Interviewer: The target is an SRPBCC family protein from Rhodobacterales, possibly just one domain of it: MTRQITVTARYPRDADTVFDEAIHFGELVEAMKGIARYEGLPDGDVEEGRTYVVDITLFGLIKNPGHSMHVERLDPAARVIQSRERNRSVNRWDHTLSIQPDGEGCVWTDTVVIAADRMEGFTARFAAFVYTRRHRHRGAAAIETRVTPL

The starting design is a 94-residue minibinder: QRNRRRYRRIFNRAERRLARYRKRIARARAQARAVAKNNDDDDDDDDDEYDEAREELEDLEQMLLLLQQFIADMAPRVRETGDVDELEEFFEDD

Modelled complex:
Amino acid sequence: MTRQITVTARYPRDADTVFDEAIHFGELVEAMKGIARYEGLPDGDVEEGRTYVVDITLFGLIKNPGHSMHVERLDPAARVIQSRERNRSVNRWDHTLSIQPDGEGCVWTDTVVIAADRMEGFTARFAAFVYTRRHRHRGAAAIETRVTPL
Amino acid sequence: QRNRRRYRRIFNRAERRLARYRKRIARARAQARAVAKNNDDDDDDDDDEYDEAREELEDLEQMLLLLQQFIADMAPRVRETGDVDELEEFFEDD
Repeated sequence: MTRQITVTARYPRDADTVFDEAIHFGELVEAMKGIARYEGLPDGDVEEGRTYVVDITLFGLIKNPGHSMHVERLDPAARVIQSRERNRSVNRWDHTLSIQPDGEGCVWTDTVVIAADRMEGFTARFAAFVYTRRHRHRGAAAIETRVTPL
Repeated sequence: QRNRRRYRRIFNRAERRLARYRKRIARARAQARAVAKNNDDDDDDDDDEYDEAREELEDLEQMLLLLQQFIADMAPRVRETGDVDELEEFFEDD
């Protein structure tokens, strides 16, 4: 079963500034504190065309070694990052991050298409939770979350 | 026999994690009640502290639901398939 999760978050900050923060792996690690521990992520920024393989532990208990993250598109002019992710529990985790100006602030949208044969209930709840919580942790002014069966 | 012992050990670890989250939720609820009862005229300070306590409680509740959903997804499949190795790989701590 394939599902799409869309999380939209509003920030009272310039879109280019927010996008520059979003490409830094340290931002991901900080936003996920309390949820996930990452082993094998490099310091620095996301690079187009690279595949990152990381070991992830969720909730101090659930291990997901060898999680693959391939950065298919990094487009600073459009403020878009597109990645393809998978691990032994998730067949497909296709993430599109888009940050667009909105007045003097911006709107950050995460769209994730997921397919998980064995872990559908968990994966769907986790995707909706993780992006919503990351934005709350970043101090977003408003957050909307939508889950759509495909 | 060996698979039953491994299965039990794995789910006992998960149950301990659930118990830990429930204790954290209880503490967060107590903090939120304490902040709410301190009805101070300085609303800005009280509002910020209350909002932080509520956010922590909401996070912990969602984490508990996520862990419960993980267990709910895995338990029937292990019982049906006997695939204890797959389950054990999810819970290895080393």

How does it sit?

Designer: Its second helix lays Met63, Leu66 and Phe70 across a hydrophobic patch that includes the target's Phe59, Phe122, Phe126 and Phe129, with acidic residues meeting target arginines around it. The first helix and the tail reach the loop and strand around target Leu61. All structures and binding effects here are computed, not measured.

Interviewer: In the first round, can I order Asp59Arg without worrying about losing binding?

Designer: No, predicted binding drops. Binder Asp59 forms salt bridges with target Arg133 and Arg136, and the variant has no reliable pose. Reversing the charge probably turns attraction into repulsion.

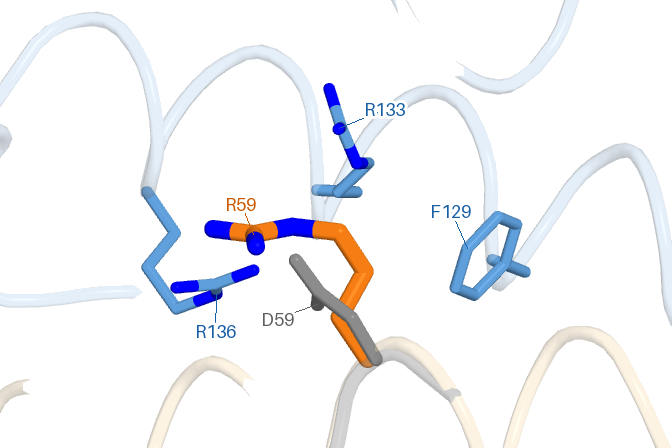
Asp59Arg laid onto the earlier pose near target Arg133 and Arg136, with the old side chain gray, the new one orange and target residues blue. Here and below, any dashes link polar atoms that lie close in one sampled model; a bond that most other predictions lack is treated as absent in the text.

Interviewer: Does Met63Leu show enhanced affinity?

Designer: No, predicted affinity is comparable, so methionine stays. Both side chains rest against target Phe59 and Phe129, and leucine also reaches Ile35. Either hydrophobic shape seems adequate.

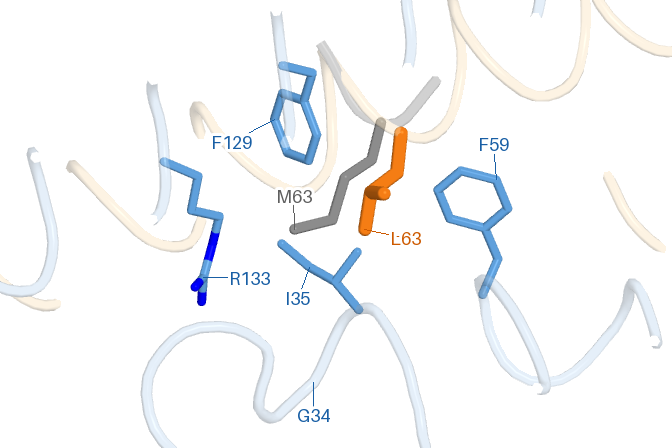
Met63Leu beside target Ile35, Phe59 and Phe129.

Interviewer: Is Asp73Glu likely to strengthen binding?

Designer: No, it is predicted to weaken it. Asp73, on the second helix, touches target Met119 and hydrogen-bonds to the backbone of Gly121 and Phe122. With glutamate, the placement becomes uncertain. The charge is unchanged, so the extra carbon may push the carboxylate past those backbone groups.

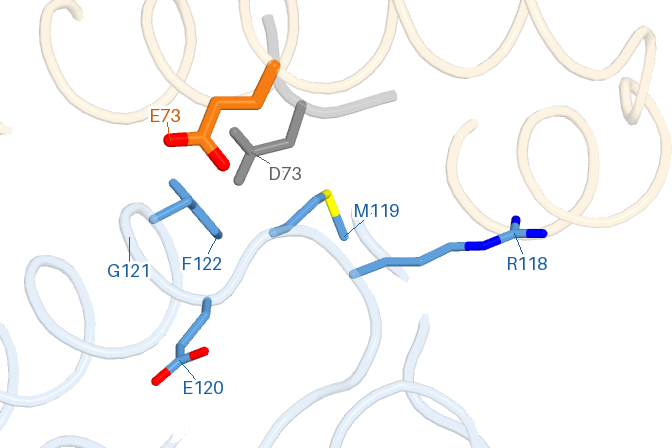
Asp73Glu near target Met119, Gly121 and Phe122.

Interviewer: Imagine a version differing only by Phe91Ile. How would its affinity compare?

Designer: Higher, by prediction, and it becomes the current lead. In the binder's tail, isoleucine keeps phenylalanine's contact with target Leu61 and adds a backbone hydrogen bond to Lys63. The smaller side chain may let the tail settle against that strand.

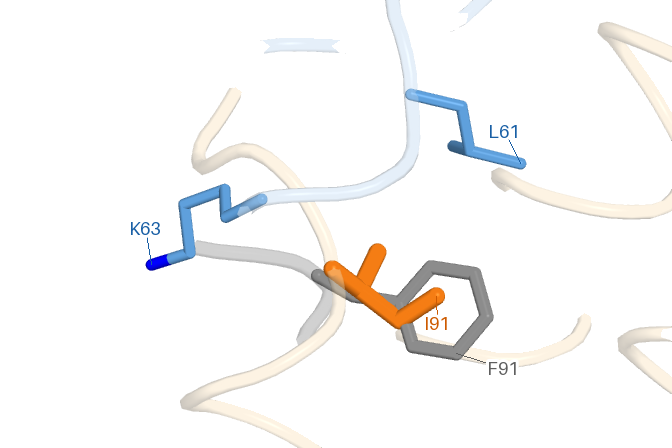
Phe91Ile beside target Leu61 and Lys63.

Interviewer: Now judge Arg17Val on top of that. Does binding drop?

Designer: No, predicted binding climbs, and valine joins the current lead. Arg17, on the first helix, hydrogen-bonds to the backbone of target Phe59 and Gly60 and touches Leu61. Valine keeps only the Leu61 contact, so the contacts don't explain the gain. Perhaps a long, charged side chain is costly beside this hydrophobic loop.

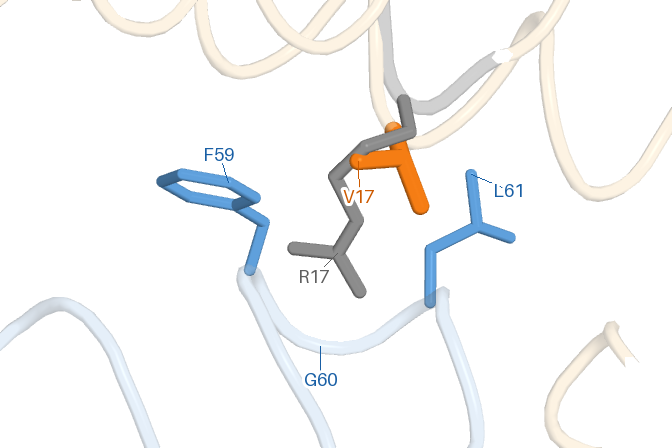
Arg17Val beside target Phe59, Gly60 and Leu61.

Interviewer: Could I order Leu67Ala and expect to keep the binding?

Designer: No, expect it to fall, so leucine stays. Leu67, on the second helix, leans on target Phe59, whereas alanine only grazes Leu61. Binder Arg13, Gln69 and Glu92 also lose hydrogen bonds to the target, suggesting that leucine's bulk helps seat the wider interface.

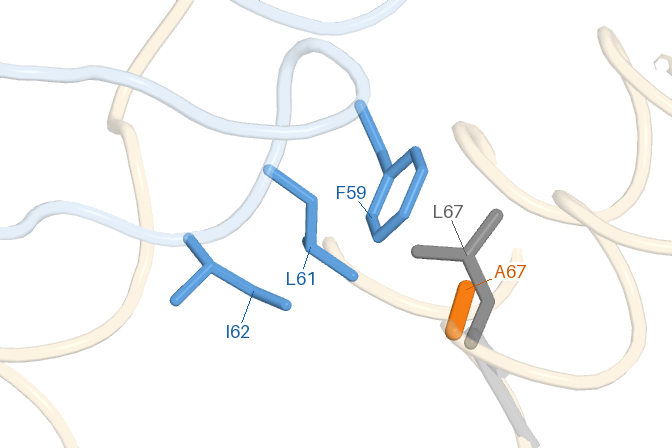
Leu67Ala near target Phe59, Leu61 and Ile62.

Interviewer: Does Ile91Asp enhance affinity over the current lead?

Designer: No, computed affinity is diminished. Isoleucine touches target Leu61, while aspartate finds no lasting partner. Nearby contacts rearrange: binder Glu86 takes over Phe90's backbone bond to target Lys63, and Glu89 loses its salt bridge to target Arg88. A carboxylate probably cannot hold the tail against a hydrophobic side chain.

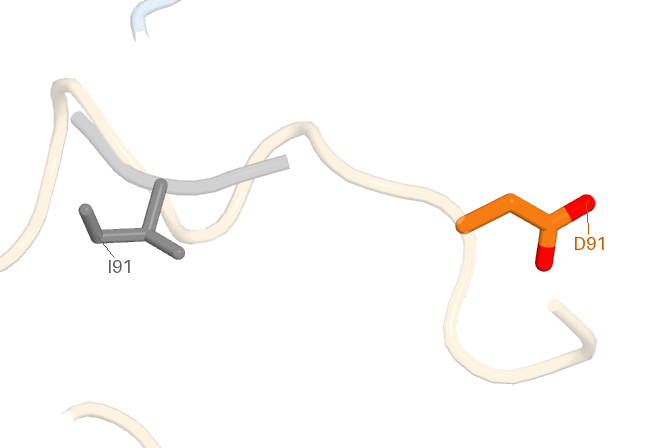
Ile91Asp, with the earlier binder laid onto the new pose.

Interviewer: Is Leu66Arg likely to bind more tightly?

Designer: No, it is predicted to bind far more weakly. Binder Leu66 nestles among target Phe59, Phe122, Phe126, Phe129 and Arg125, and with arginine no dependable pose emerges. Burying a positive charge there, next to another arginine, is probably very costly.

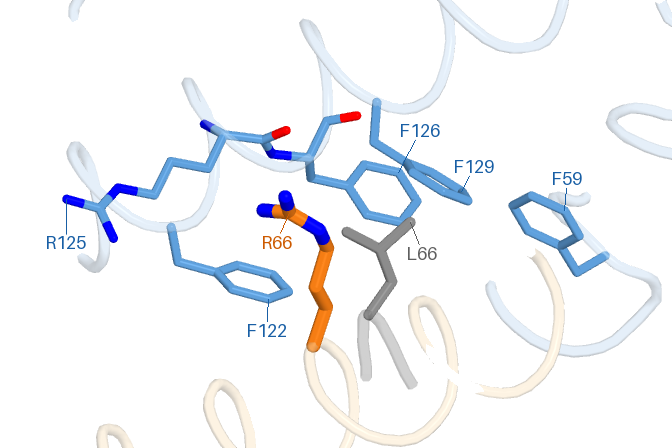
Leu66Arg among target Phe59, Phe122, Arg125, Phe126 and Phe129.

Interviewer: Suppose the only change is Met74Tyr. How does that compare?

Designer: Predicted affinity is lower. Both residues touch target Met119 from the second helix, but with tyrosine, binder Leu66 loses contact with target Phe122 and Glu92 with Thr57. The rigid ring may nudge the binder out of position.

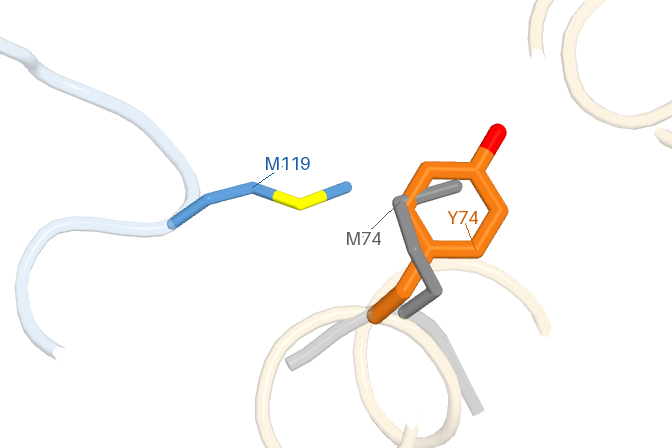
Met74Tyr beside target Met119.

Interviewer: Judge Leu66Phe. Does binding drop?

Designer: Yes, predicted binding drops. Phenylalanine meets the same target residues as leucine, and some contacts appear elsewhere. However, binder Gln69 comes away from target Gly121 and Arg125, and Phe70 from Phe122. The ring seems too bulky, propping up that stretch of helix.

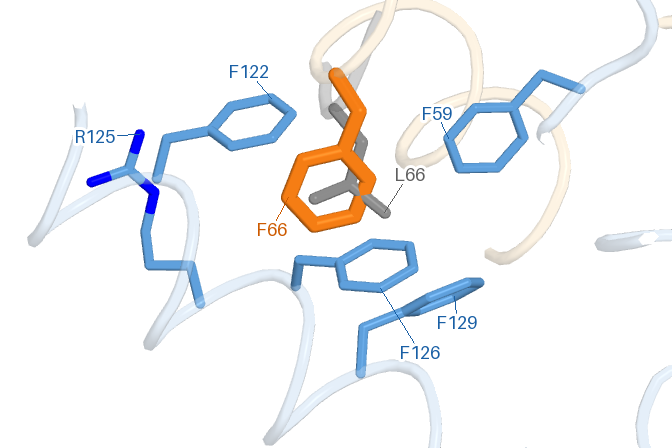
Leu66Phe among target Phe59, Phe122, Arg125, Phe126 and Phe129.

Interviewer: Can I order Glu55Ile without losing binding?

Designer: Yes, binding is expected to hold steady, though the current lead keeps glutamate. Glu55, earlier in the second helix, lies against target Arg136. Isoleucine just brushes Arg136 and His137, while binder Asp59 gains a hydrogen bond to His137. This edge position apparently doesn't need its charge.

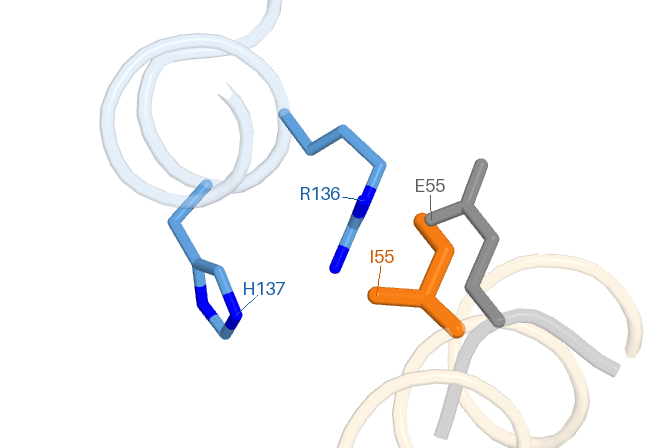
Glu55Ile near target Arg136 and His137.

Interviewer: Does Met74Leu show enhanced affinity?

Designer: No, it is comparable in the predictions, and methionine remains. Leucine preserves the contact with target Met119 without the losses seen with tyrosine, which suggests a medium-sized hydrophobic residue fits here.

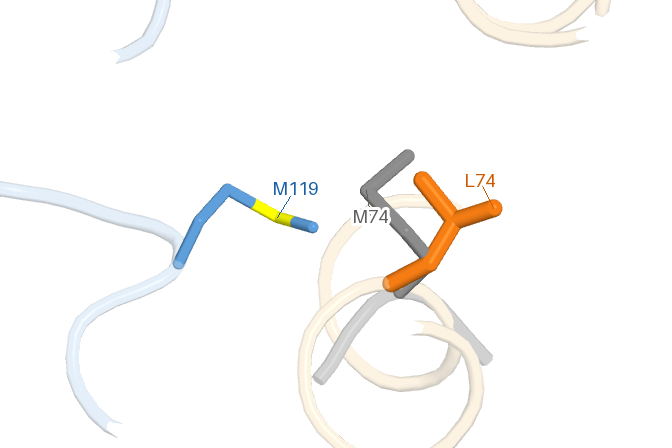
Met74Leu beside target Met119.

Interviewer: Is Val17Gln likely to strengthen binding?

Designer: Yes, that is the prediction, and it becomes the current lead. Glutamine keeps valine's contact with target Leu61 and hydrogen-bonds to the backbone of Phe59, while binder Arg13 gains contact with Leu61. It may succeed by recovering a bond that arginine makes at this position, without the charge.

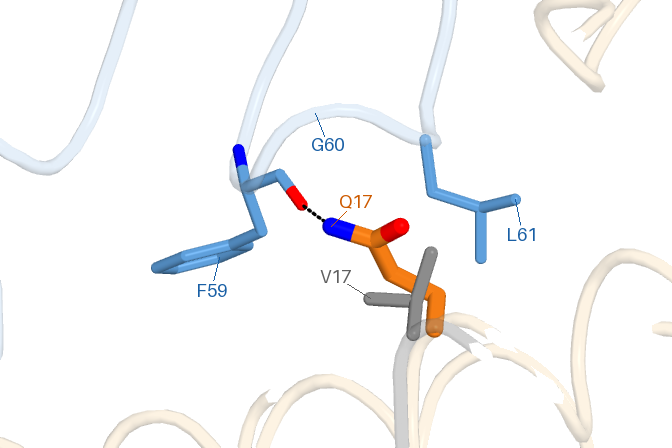
Val17Gln beside target Phe59, Gly60 and Leu61.

Interviewer: Imagine the current lead with Glu55Asp. How would its affinity compare?

Designer: Roughly unchanged, as modelled, so the change is not kept. Aspartate touches target Arg136 as glutamate does. Taken with the isoleucine result, this suggests a tolerant position.

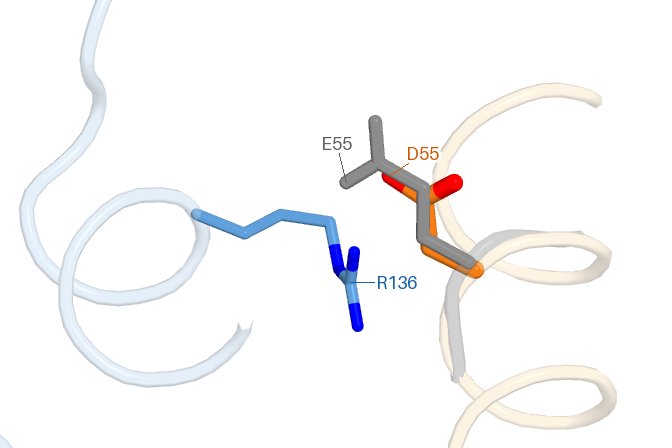
Glu55Asp beside target Arg136.

Interviewer: Judge Leu66Met. Does binding drop?

Designer: No, predicted binding holds steady, and leucine stays. Methionine contacts the same target phenylalanines and Arg125. Being uncharged, flexible and close to leucine in size, it probably fits where arginine and phenylalanine struggle.

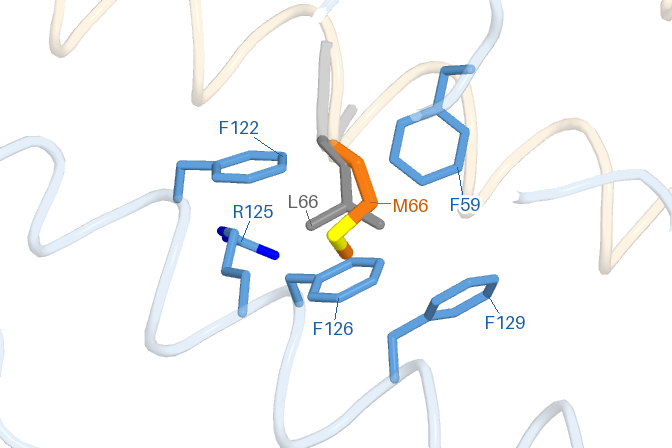
Leu66Met among target Phe59, Phe122, Arg125, Phe126 and Phe129.

Interviewer: Which design comes out best overall?

Designer: The one carrying Phe91Ile and Arg17Gln, the latter reached by way of valine. It is predicted to bind far better than the start, with a confidently modelled interface. Its sequence is: QRNRRRYRRIFNRAERQLARYRKRIARARAQARAVAKNNDDDDDDDDDEYDEAREELEDLEQMLLLLQQFIADMAPRVRETGDVDELEEFIEDD

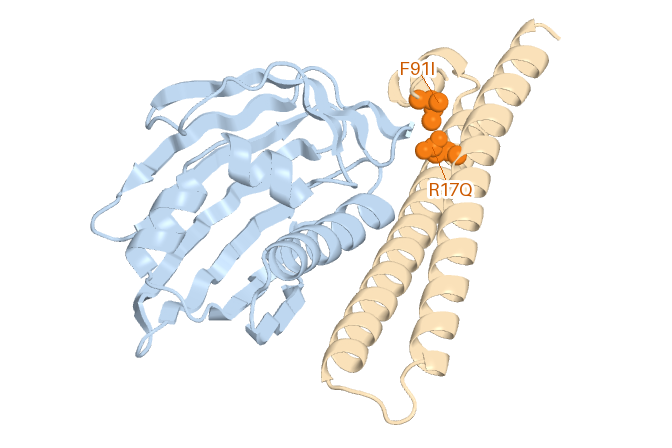
The final complex, with the target pale blue, the binder pale orange and side chains that differ from the start as orange spheres.

Interviewer: So what does this target want from a binder?

Designer: The predictions favor a second helix with well-sized hydrophobic residues: leucine or methionine at binder positions 63, 66 and 74, and leucine over alanine at 67. Around that core, they favor Asp59 facing target Arg133 and Arg136, and the short Asp73 against the backbone of Gly121 and Phe122. Binder Phe70 and the salt bridges from Glu86 and Glu89 persist in the best design, but are untested.

Beside target Leu61, they favor isoleucine at binder position 91 and neutral, hydrogen-bonding glutamine at 17, while position 55 has some freedom. They disfavor arginine at 59 and especially 66, aromatic rings at 66 or 74, a longer acid at 73, and aspartate at 91.